The surface covered by this binder was a patchwork of loops, a short helix and nearby strands, rich in prolines, valines and aromatic rings. It belonged to a YbhB/YbcL family Raf kinase inhibitor-like protein from the Terrabacteria group.

The target sequence: MFTLISSAYKNNERMPEKYANMGVVGAENKNPPLKWEGAPVDTQSFAVVMVDHHPVANEFVHWLVINIPKDADSLPEGASPHQMPGGAKELNTTYQKPGYGGPRPPVGSGDHPYETIIYALNIDDLSLDSNAGIAEFQDAIKGKILGQAGLTGLFSQ

The starting design, a 70-residue minibinder: QYVSDKELDEIIEFVKNNVKTEEEAEKVSEIVRERMKFMSIEMLIYLSEEIKKLIKEGGDIFKEFLFLFQ

Co-folded model of the target and the binder:
């Protein structure tokens, strides 16, 4: 069974402030530590996406990573942008730049569900350019997904 | 307690008057009507204050407006 976990928070529980974006008290804008297990045997690469599913955020993309090597099983806390696994490439987010950007939901909007999804892909290189974003990513992975797993962290201000 | 259409219209006009192009102004209207209708009054007050700060600081108002919903 393909699973995604973090040592920093449990699924459907609050993300620590450390992983929030600048402007939030206690924030350091670091990606949380991620670990996955049980990838499909034919996996050739992984991709990671973090999206805010709250209606006011309308699928705000916080992180988009492709071409994670098949032998990788984790991303360390704070890996983005300078300590990503060799071969991995960060694409444009809703911030209009690559790299992890943490939660900073509108005050008073309640808990936002920030879902991190890992995709196990049957191809080792998606060949997307440095300006590609979520739409190009979604198109590129059609028919290539062997499995996926999710982890949701909650955050509010 | 959801934001009324009148309150949405006021926010739309305020931001539209401060973006650079008609294309950006049209996109602001779309974003506000689609997203901000799910807002509480508390959230509206917060966002109104943040929008005022963005306008006072200058820069790319449309880009910074998009980031209010992260």
């Amino acid at each position: 069974m393909f699973t995604l976990i973090s040592s920093a928070y449990k699924n459907n529980e609050r993300m620590p402030e450390k992983y929030a974006n600048m402007g939030v008290v206690g924030a350091e804008n670091k990606n949380p530590p991620l670990k996955w297990e049980g990838a499909p045997v034919d996996t050739q690469s992984f991709a990671v996406v973090m999206v805010d599913h709250h209606p006011v955020a309308n699928e705000f993309v916080h992180w988009l990573v492709i071409n994670i090597p098949k032998d990788a099983d984790s991303l360390p806390e704070g890996a983005s942008p300078h300590q990503m696994p060799g071969g991995a490439k960060e694409l444009n987010t809703t911030y209009q730049k690559p790299g992890y950007g943490g939660p900073r939901p509108p005050v008073g909007s309640g808990d936002h569900p920030y879902e991190t999804i890992i995709y196990a892909l049957n191809i080792d290189d998606l060949s997307l350019d440095s300006n590609a974003g979520i739409a190009e990513f979604q198109d590129a992975i059609k028919g290539k997904i062997l499995g996926q797993a999710g982890l949701t962290g909650l955050f509010s201000q | 307690q959801y934001v009324s259409d009148k309150e949405l219209d006021e926010i739309i006009e305020f931001v539209k008057n401060n973006v650079k192009t008609e294309e950006e102004a049209e996109k602001v209207s779309e974003i506000v009507r689609e997203r901000m209708k799910f807002m509480s009054i508390e959230m509206l007050i917060y966002l109104s204050e943040e929008i005022k700060k963005l306008i006072k600081e200058g820069g790319d108002i449309f880009k910074e407006f998009l980031f209010l919903f992260q």

Every structure and outcome here was computed, and none was tested at the bench.

At the start, the binder's second helix laid R35 against target V56 and N58, and F38 against target P55. From its third helix, M43, Y46 and L47 gathered around target P106. In its fourth, F67 met target Y95 and F69 met target V56, while the terminal Q70 hydrogen-bonded to target N21 and Y95. Each candidate was made from, and compared with, the best design so far, which I'll call the template.

The binder bearing R35→F, F38→L and Y46→I was predicted to engage the target less tightly than the template. F35 still reached target V56, but L38 left target P55, and I46 let go of target P106 and V107. The whole binder shifted, so the blame was hard to assign.

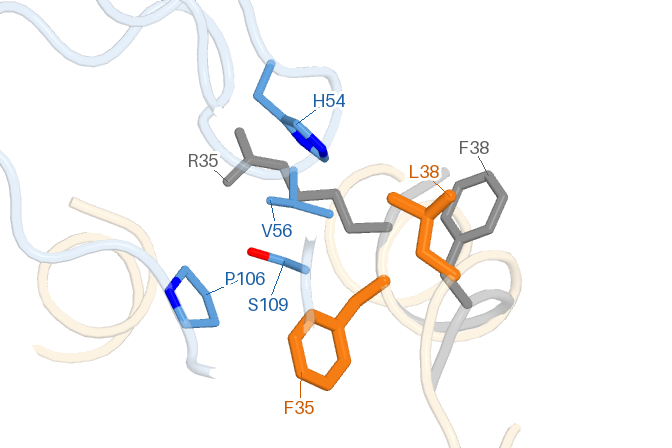
R35→F and F38→L near target H54, V56, P106 and S109, with the old binder laid onto the new pose, old side chains gray, new ones orange and target residues blue. The close-ups each come from a single predicted structure, whose polar contacts are dashed; the discussion ignores those that don't recur across predictions.

The modeled complex suggested that S48→R tightened binding. Neither serine nor arginine at this third-helix position held a consistent contact with the target, so the interface offered no explanation. This candidate became the template.

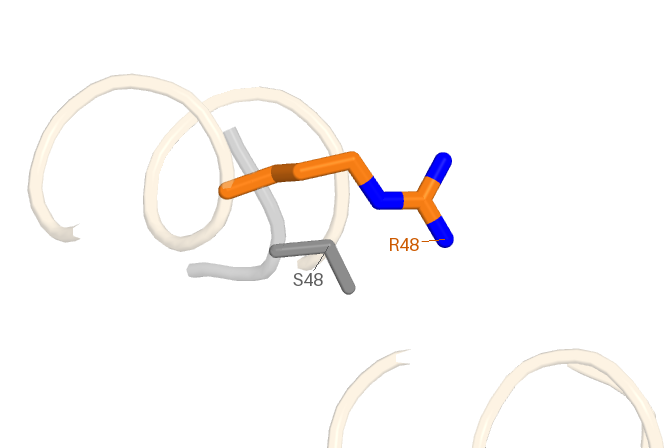
S48→R, with no target residue near enough to draw.

For E50→D, predicted affinity went down. The third-helix glutamate had formed a salt bridge with target R104. Aspartate kept the charge but lost the bridge, probably because it was one carbon shorter. Binder Y46 also slipped off target P106.

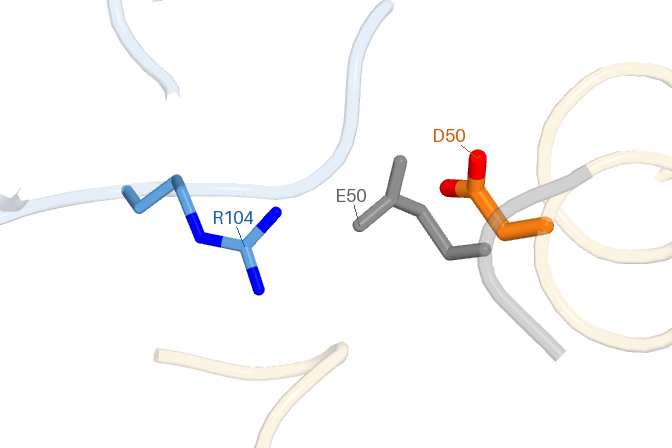
E50→D beside target R104.

The candidate carrying S40→N, M43→L and Y46→L was expected to hold the target far less tightly. Binder M43 had nestled against target V56, P106 and S109, and binder Y46 had hydrogen-bonded to target Q157, which a leucine side chain cannot do. No reliable binding position emerged, leaving the new contacts unknown.

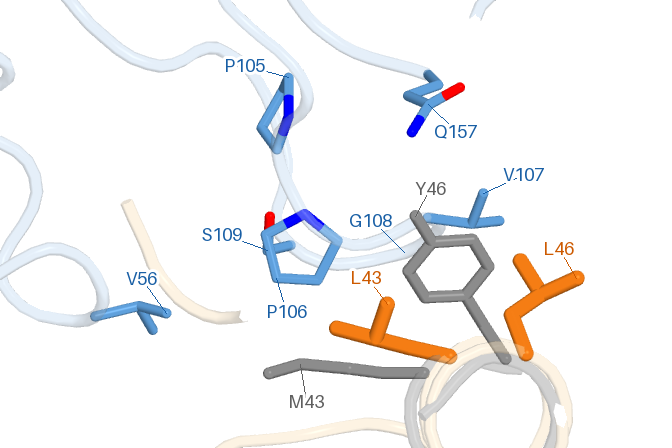
M43→L and Y46→L laid onto the earlier pose, near target V56, P106, V107 and Q157.

Modeling indicated that K56→E, K63→L and E64→P together strengthened binding. In the fourth helix, L63 rested against target Q96, which the lysine had only grazed. That packing may have helped, although the other two mutations, both out of contact, could have acted through the fold. All three were carried forward.

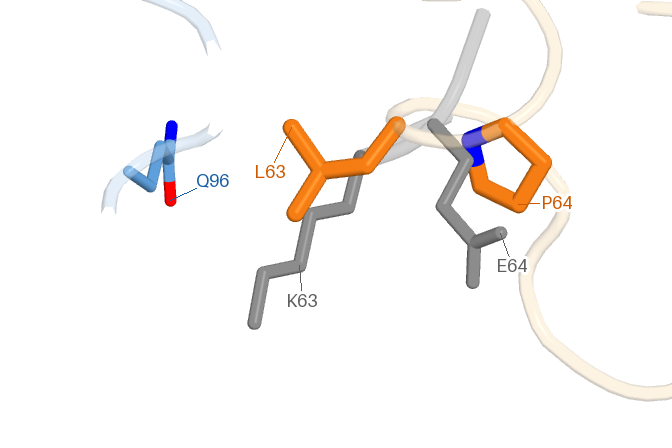
K63→L and E64→P with target Q96.

With F38→Y, L66→W and Q70→R, computed affinity fell sharply. Y38 lost target P55, and W66 merely brushed target F60, as leucine had. R70 kept the glutamine's packing but gave up its hydrogen bonds to target N21 and Y95, and brought a positive charge close to target R104, plausibly a double penalty.

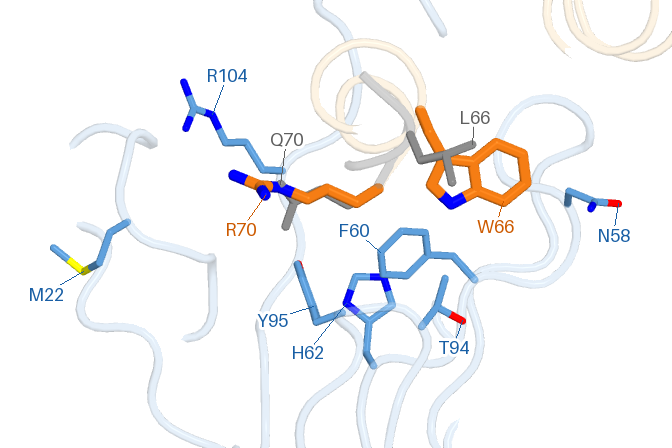
Q70→R and L66→W among target F60, H62, Y95 and R104.

The binder with F38→L, L47→F and P64→N was predicted to grip less tightly than the template. The larger F47 settled onto target P106, but binder M43 lost target V56 and P106, and L38 lost target P55. The new ring may simply have displaced a useful neighbor.

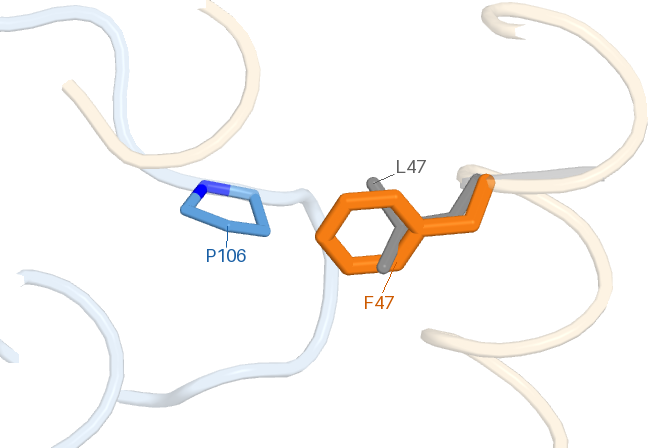
L47→F beside target P106.

The modeled complex suggested that E42→D, Y46→V and Q70→Y greatly loosened binding. These mutations removed both the ring lying on target P106 and V107 and the amide bonded to target N21 and Y95. Either loss could have mattered, but the candidate could not be placed with confidence.

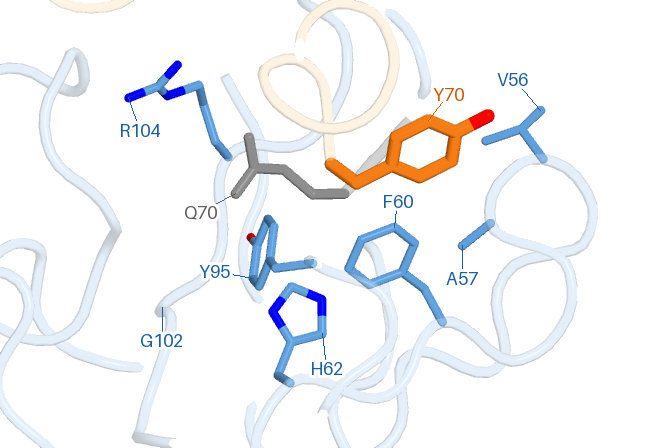
Q70→Y with target F60, H62, Y95 and R104.

For E42→K, Y46→I and F67→R, predicted affinity dropped steeply, and the binding position was uncertain. Binder F67 had leaned on target F60 and Y95, an aromatic patch that probably suited a ring better than a charge, though binder Y46 was lost at the same time.

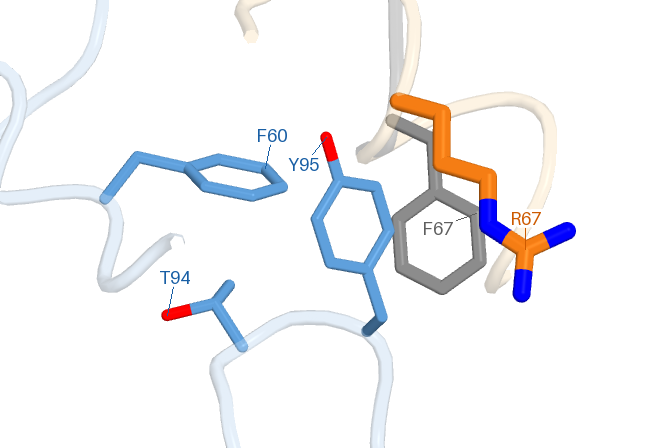
F67→R near target F60, T94 and Y95.

The binder bearing K37→A was expected to engage the target about as tightly as the template. Neither side chain at this second-helix position made a lasting target contact, and the mutation was not kept.

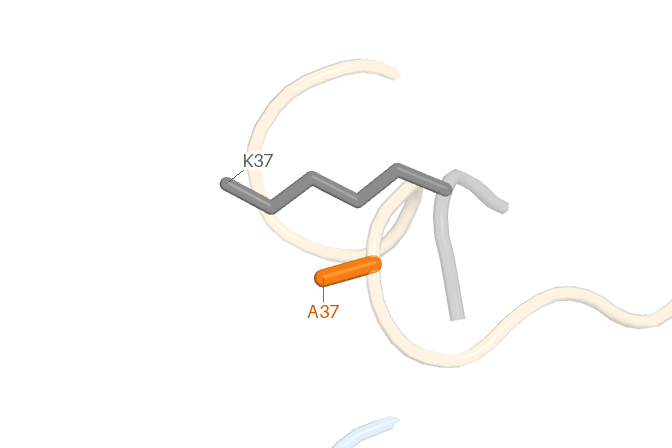
K37→A, with no target residue within drawing range.

Modeling suggested that V3→I, R35→K and Y46→E weakened binding considerably. K35 preserved the hydrogen bond to the backbone of target V56 but lost target N58. E46 abandoned target P106 and V107, nonpolar residues that would offer a carboxylate little, and binder M43 lost packing too. Binder position 3 stayed out of contact.

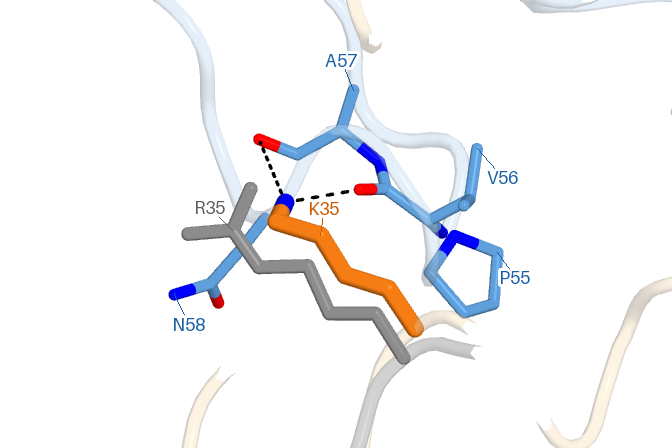
R35→K beside target P55, V56, A57 and N58.

With R35→E alone, computed affinity went far down, and no dependable pose remained. The arginine had lain against target V56 and N58 while donating a hydrogen bond to the V56 backbone. Glutamate, shorter and negative, could not donate that bond, which was a likely part of the cost.

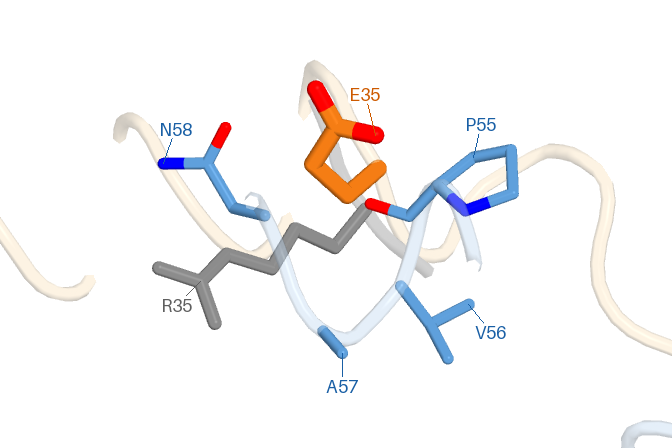
R35→E laid onto the earlier pose, beside target P55, V56, A57 and N58.

The candidate carrying L63→Y was predicted to bind about as tightly as the template. Tyrosine rested on target Q96 just as leucine had, suggesting that either bulky, uncharged side chain would serve. The template kept its leucine.

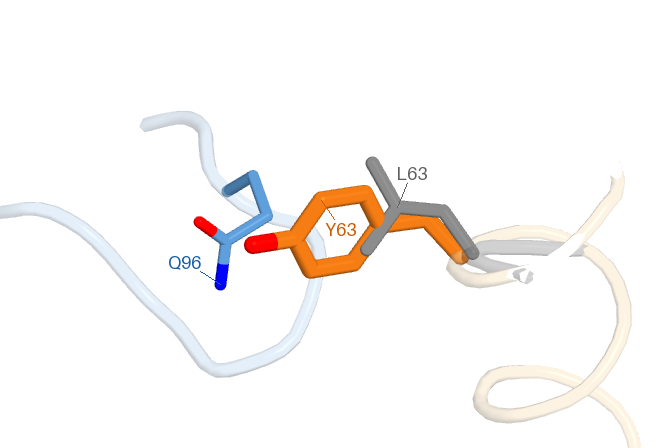
L63→Y beside target Q96.

The modeled complex pointed to much looser binding with R35→K, M43→N and Y46→E. Polar groups replaced the two third-helix side chains covering target V56, P106 and V107, presumably a poor match for that greasy surface. With the pose unresolved, I could not separate the three effects.

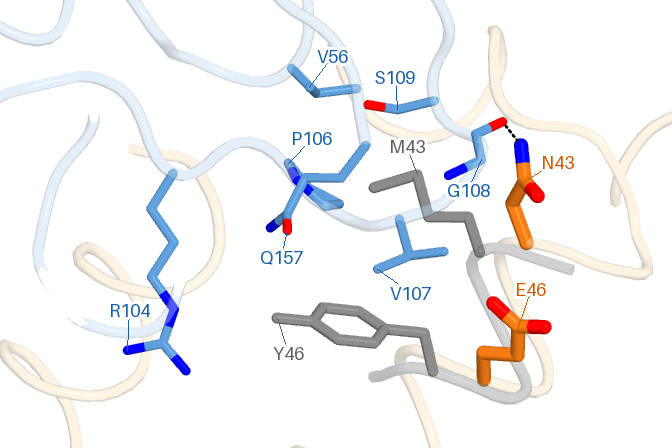
M43→N and Y46→E near target V56, R104, P106 and V107.

For R35→Y, E42→I and L68→A, predicted affinity was sharply lower, with no trustworthy placement. Binder E42 and L68 had only skimmed the target, so losing the arginine's hold on target V56 and N58 was the natural suspect, though an unproven one.

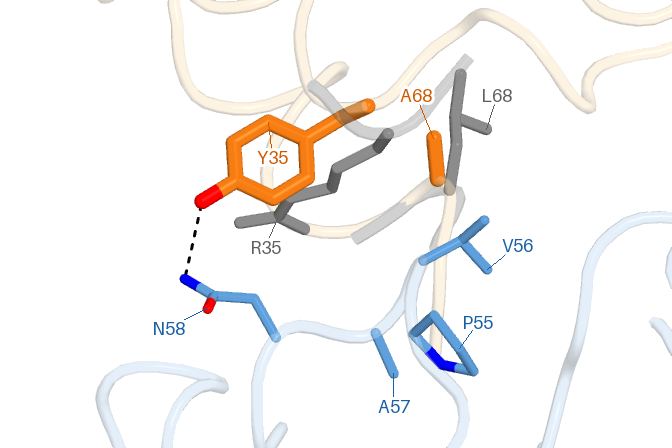
R35→Y and L68→A with target P55, V56, A57 and N58.

The binder bearing K37→A, I51→L and G58→L was predicted to engage the target far more tightly than the template. It moved into a new pose, where A37 met target V107 and binder E30 formed a salt bridge with target R104. Binder R33 also pressed against that arginine despite their like charges, while binder R35 and M43 released target V56. L51 and L58, in the third helix, made no stable target contact. Since K37→A alone had been neutral, one or both leucines probably contributed, perhaps by changing how the helices fitted together. This became the template.

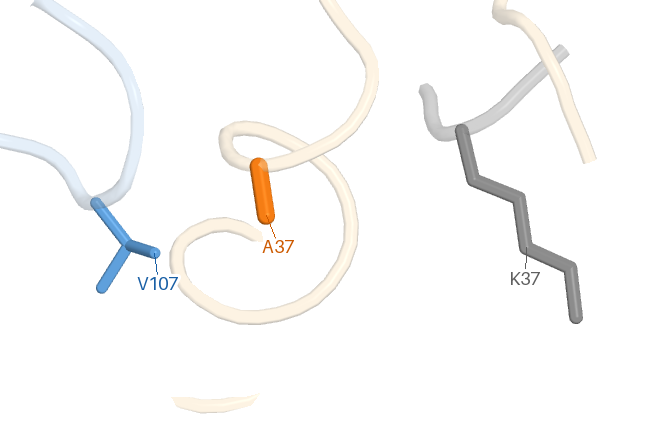
K37→A beside target V107, with the old binder laid onto the new pose.

The modeled complex suggested that E30→S, I45→A and F69→W greatly weakened binding. S30 lost the salt bridge to target R104, and A45 scarcely reached target V56, where isoleucine had covered both P55 and V56. W69 kept target V56 and added P106, apparently without making up the difference.

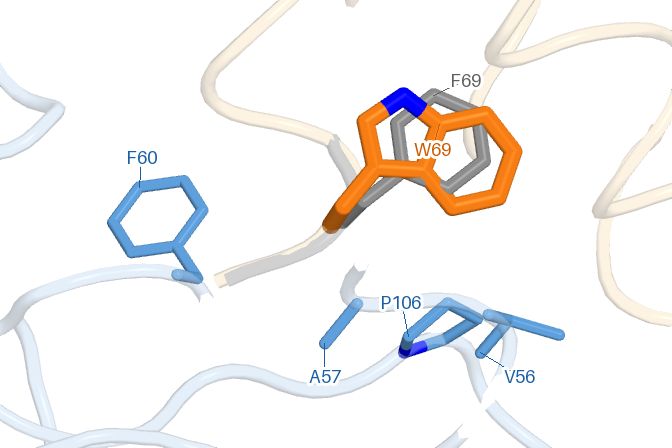
F69→W among target V56, A57, F60 and P106.

With I45→K, D60→S and F69→N, expected affinity plunged, and the binder found no convincing pose. Its I45 and F69 had both rested on target V56, so a charge and an amide there probably removed useful nonpolar packing.

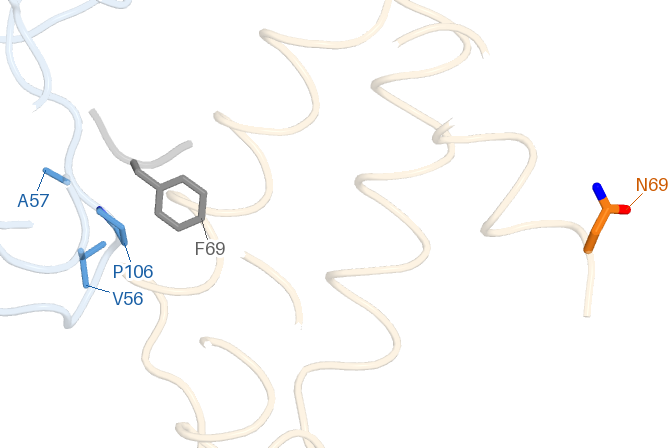
F69→N laid onto the earlier pose, near target V56, A57 and P106.

The best design overall therefore carried K37→A, S48→R, I51→L, K56→E, G58→L, K63→L and E64→P. It was predicted to bind far more tightly than the start, with a confidently modeled interface.

Its sequence: QYVSDKELDEIIEFVKNNVKTEEEAEKVSEIVRERMAFMSIEMLIYLREELKKLIEELGDIFLPFLFLFQ

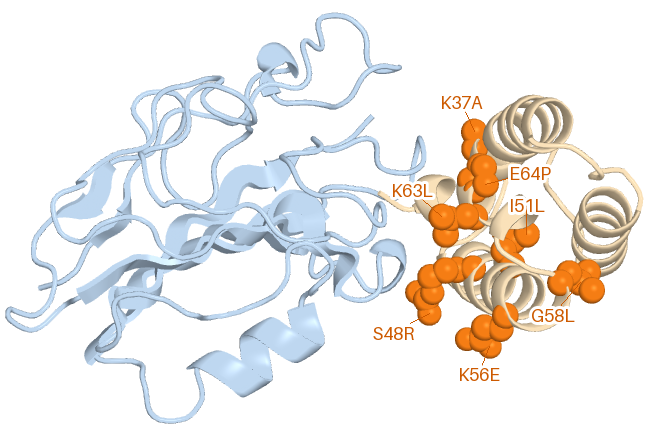
The whole final complex, with the target pale blue, the binder pale orange and side chains that differ from the start as orange spheres.

So what did this target want? The predictions favored nonpolar cover for target P55, V56, P106 and V107, supplied in the final pose by binder M36, A37, I41, L44, I45 and F69. They favored an arginine bonded to the backbone around target V56, first binder R35 and finally R48, and a glutamate reaching target R104, first binder E50 and finally E30. The pose changed, but the same chemistry returned.

Toward the binder's end, they favored leucine or tyrosine at 63 against target Q96, an aromatic ring at 67 against target F60 and Y95, and glutamine at 70 bonding to target N21 and Y95. They argued against shortening the bridging glutamate or reversing the backbone-binding arginine's charge. Less directly, since those mutations came in groups, they also argued against replacing the terminal glutamine, or putting smaller or polar side chains where the binder covered the target's prolines and valines.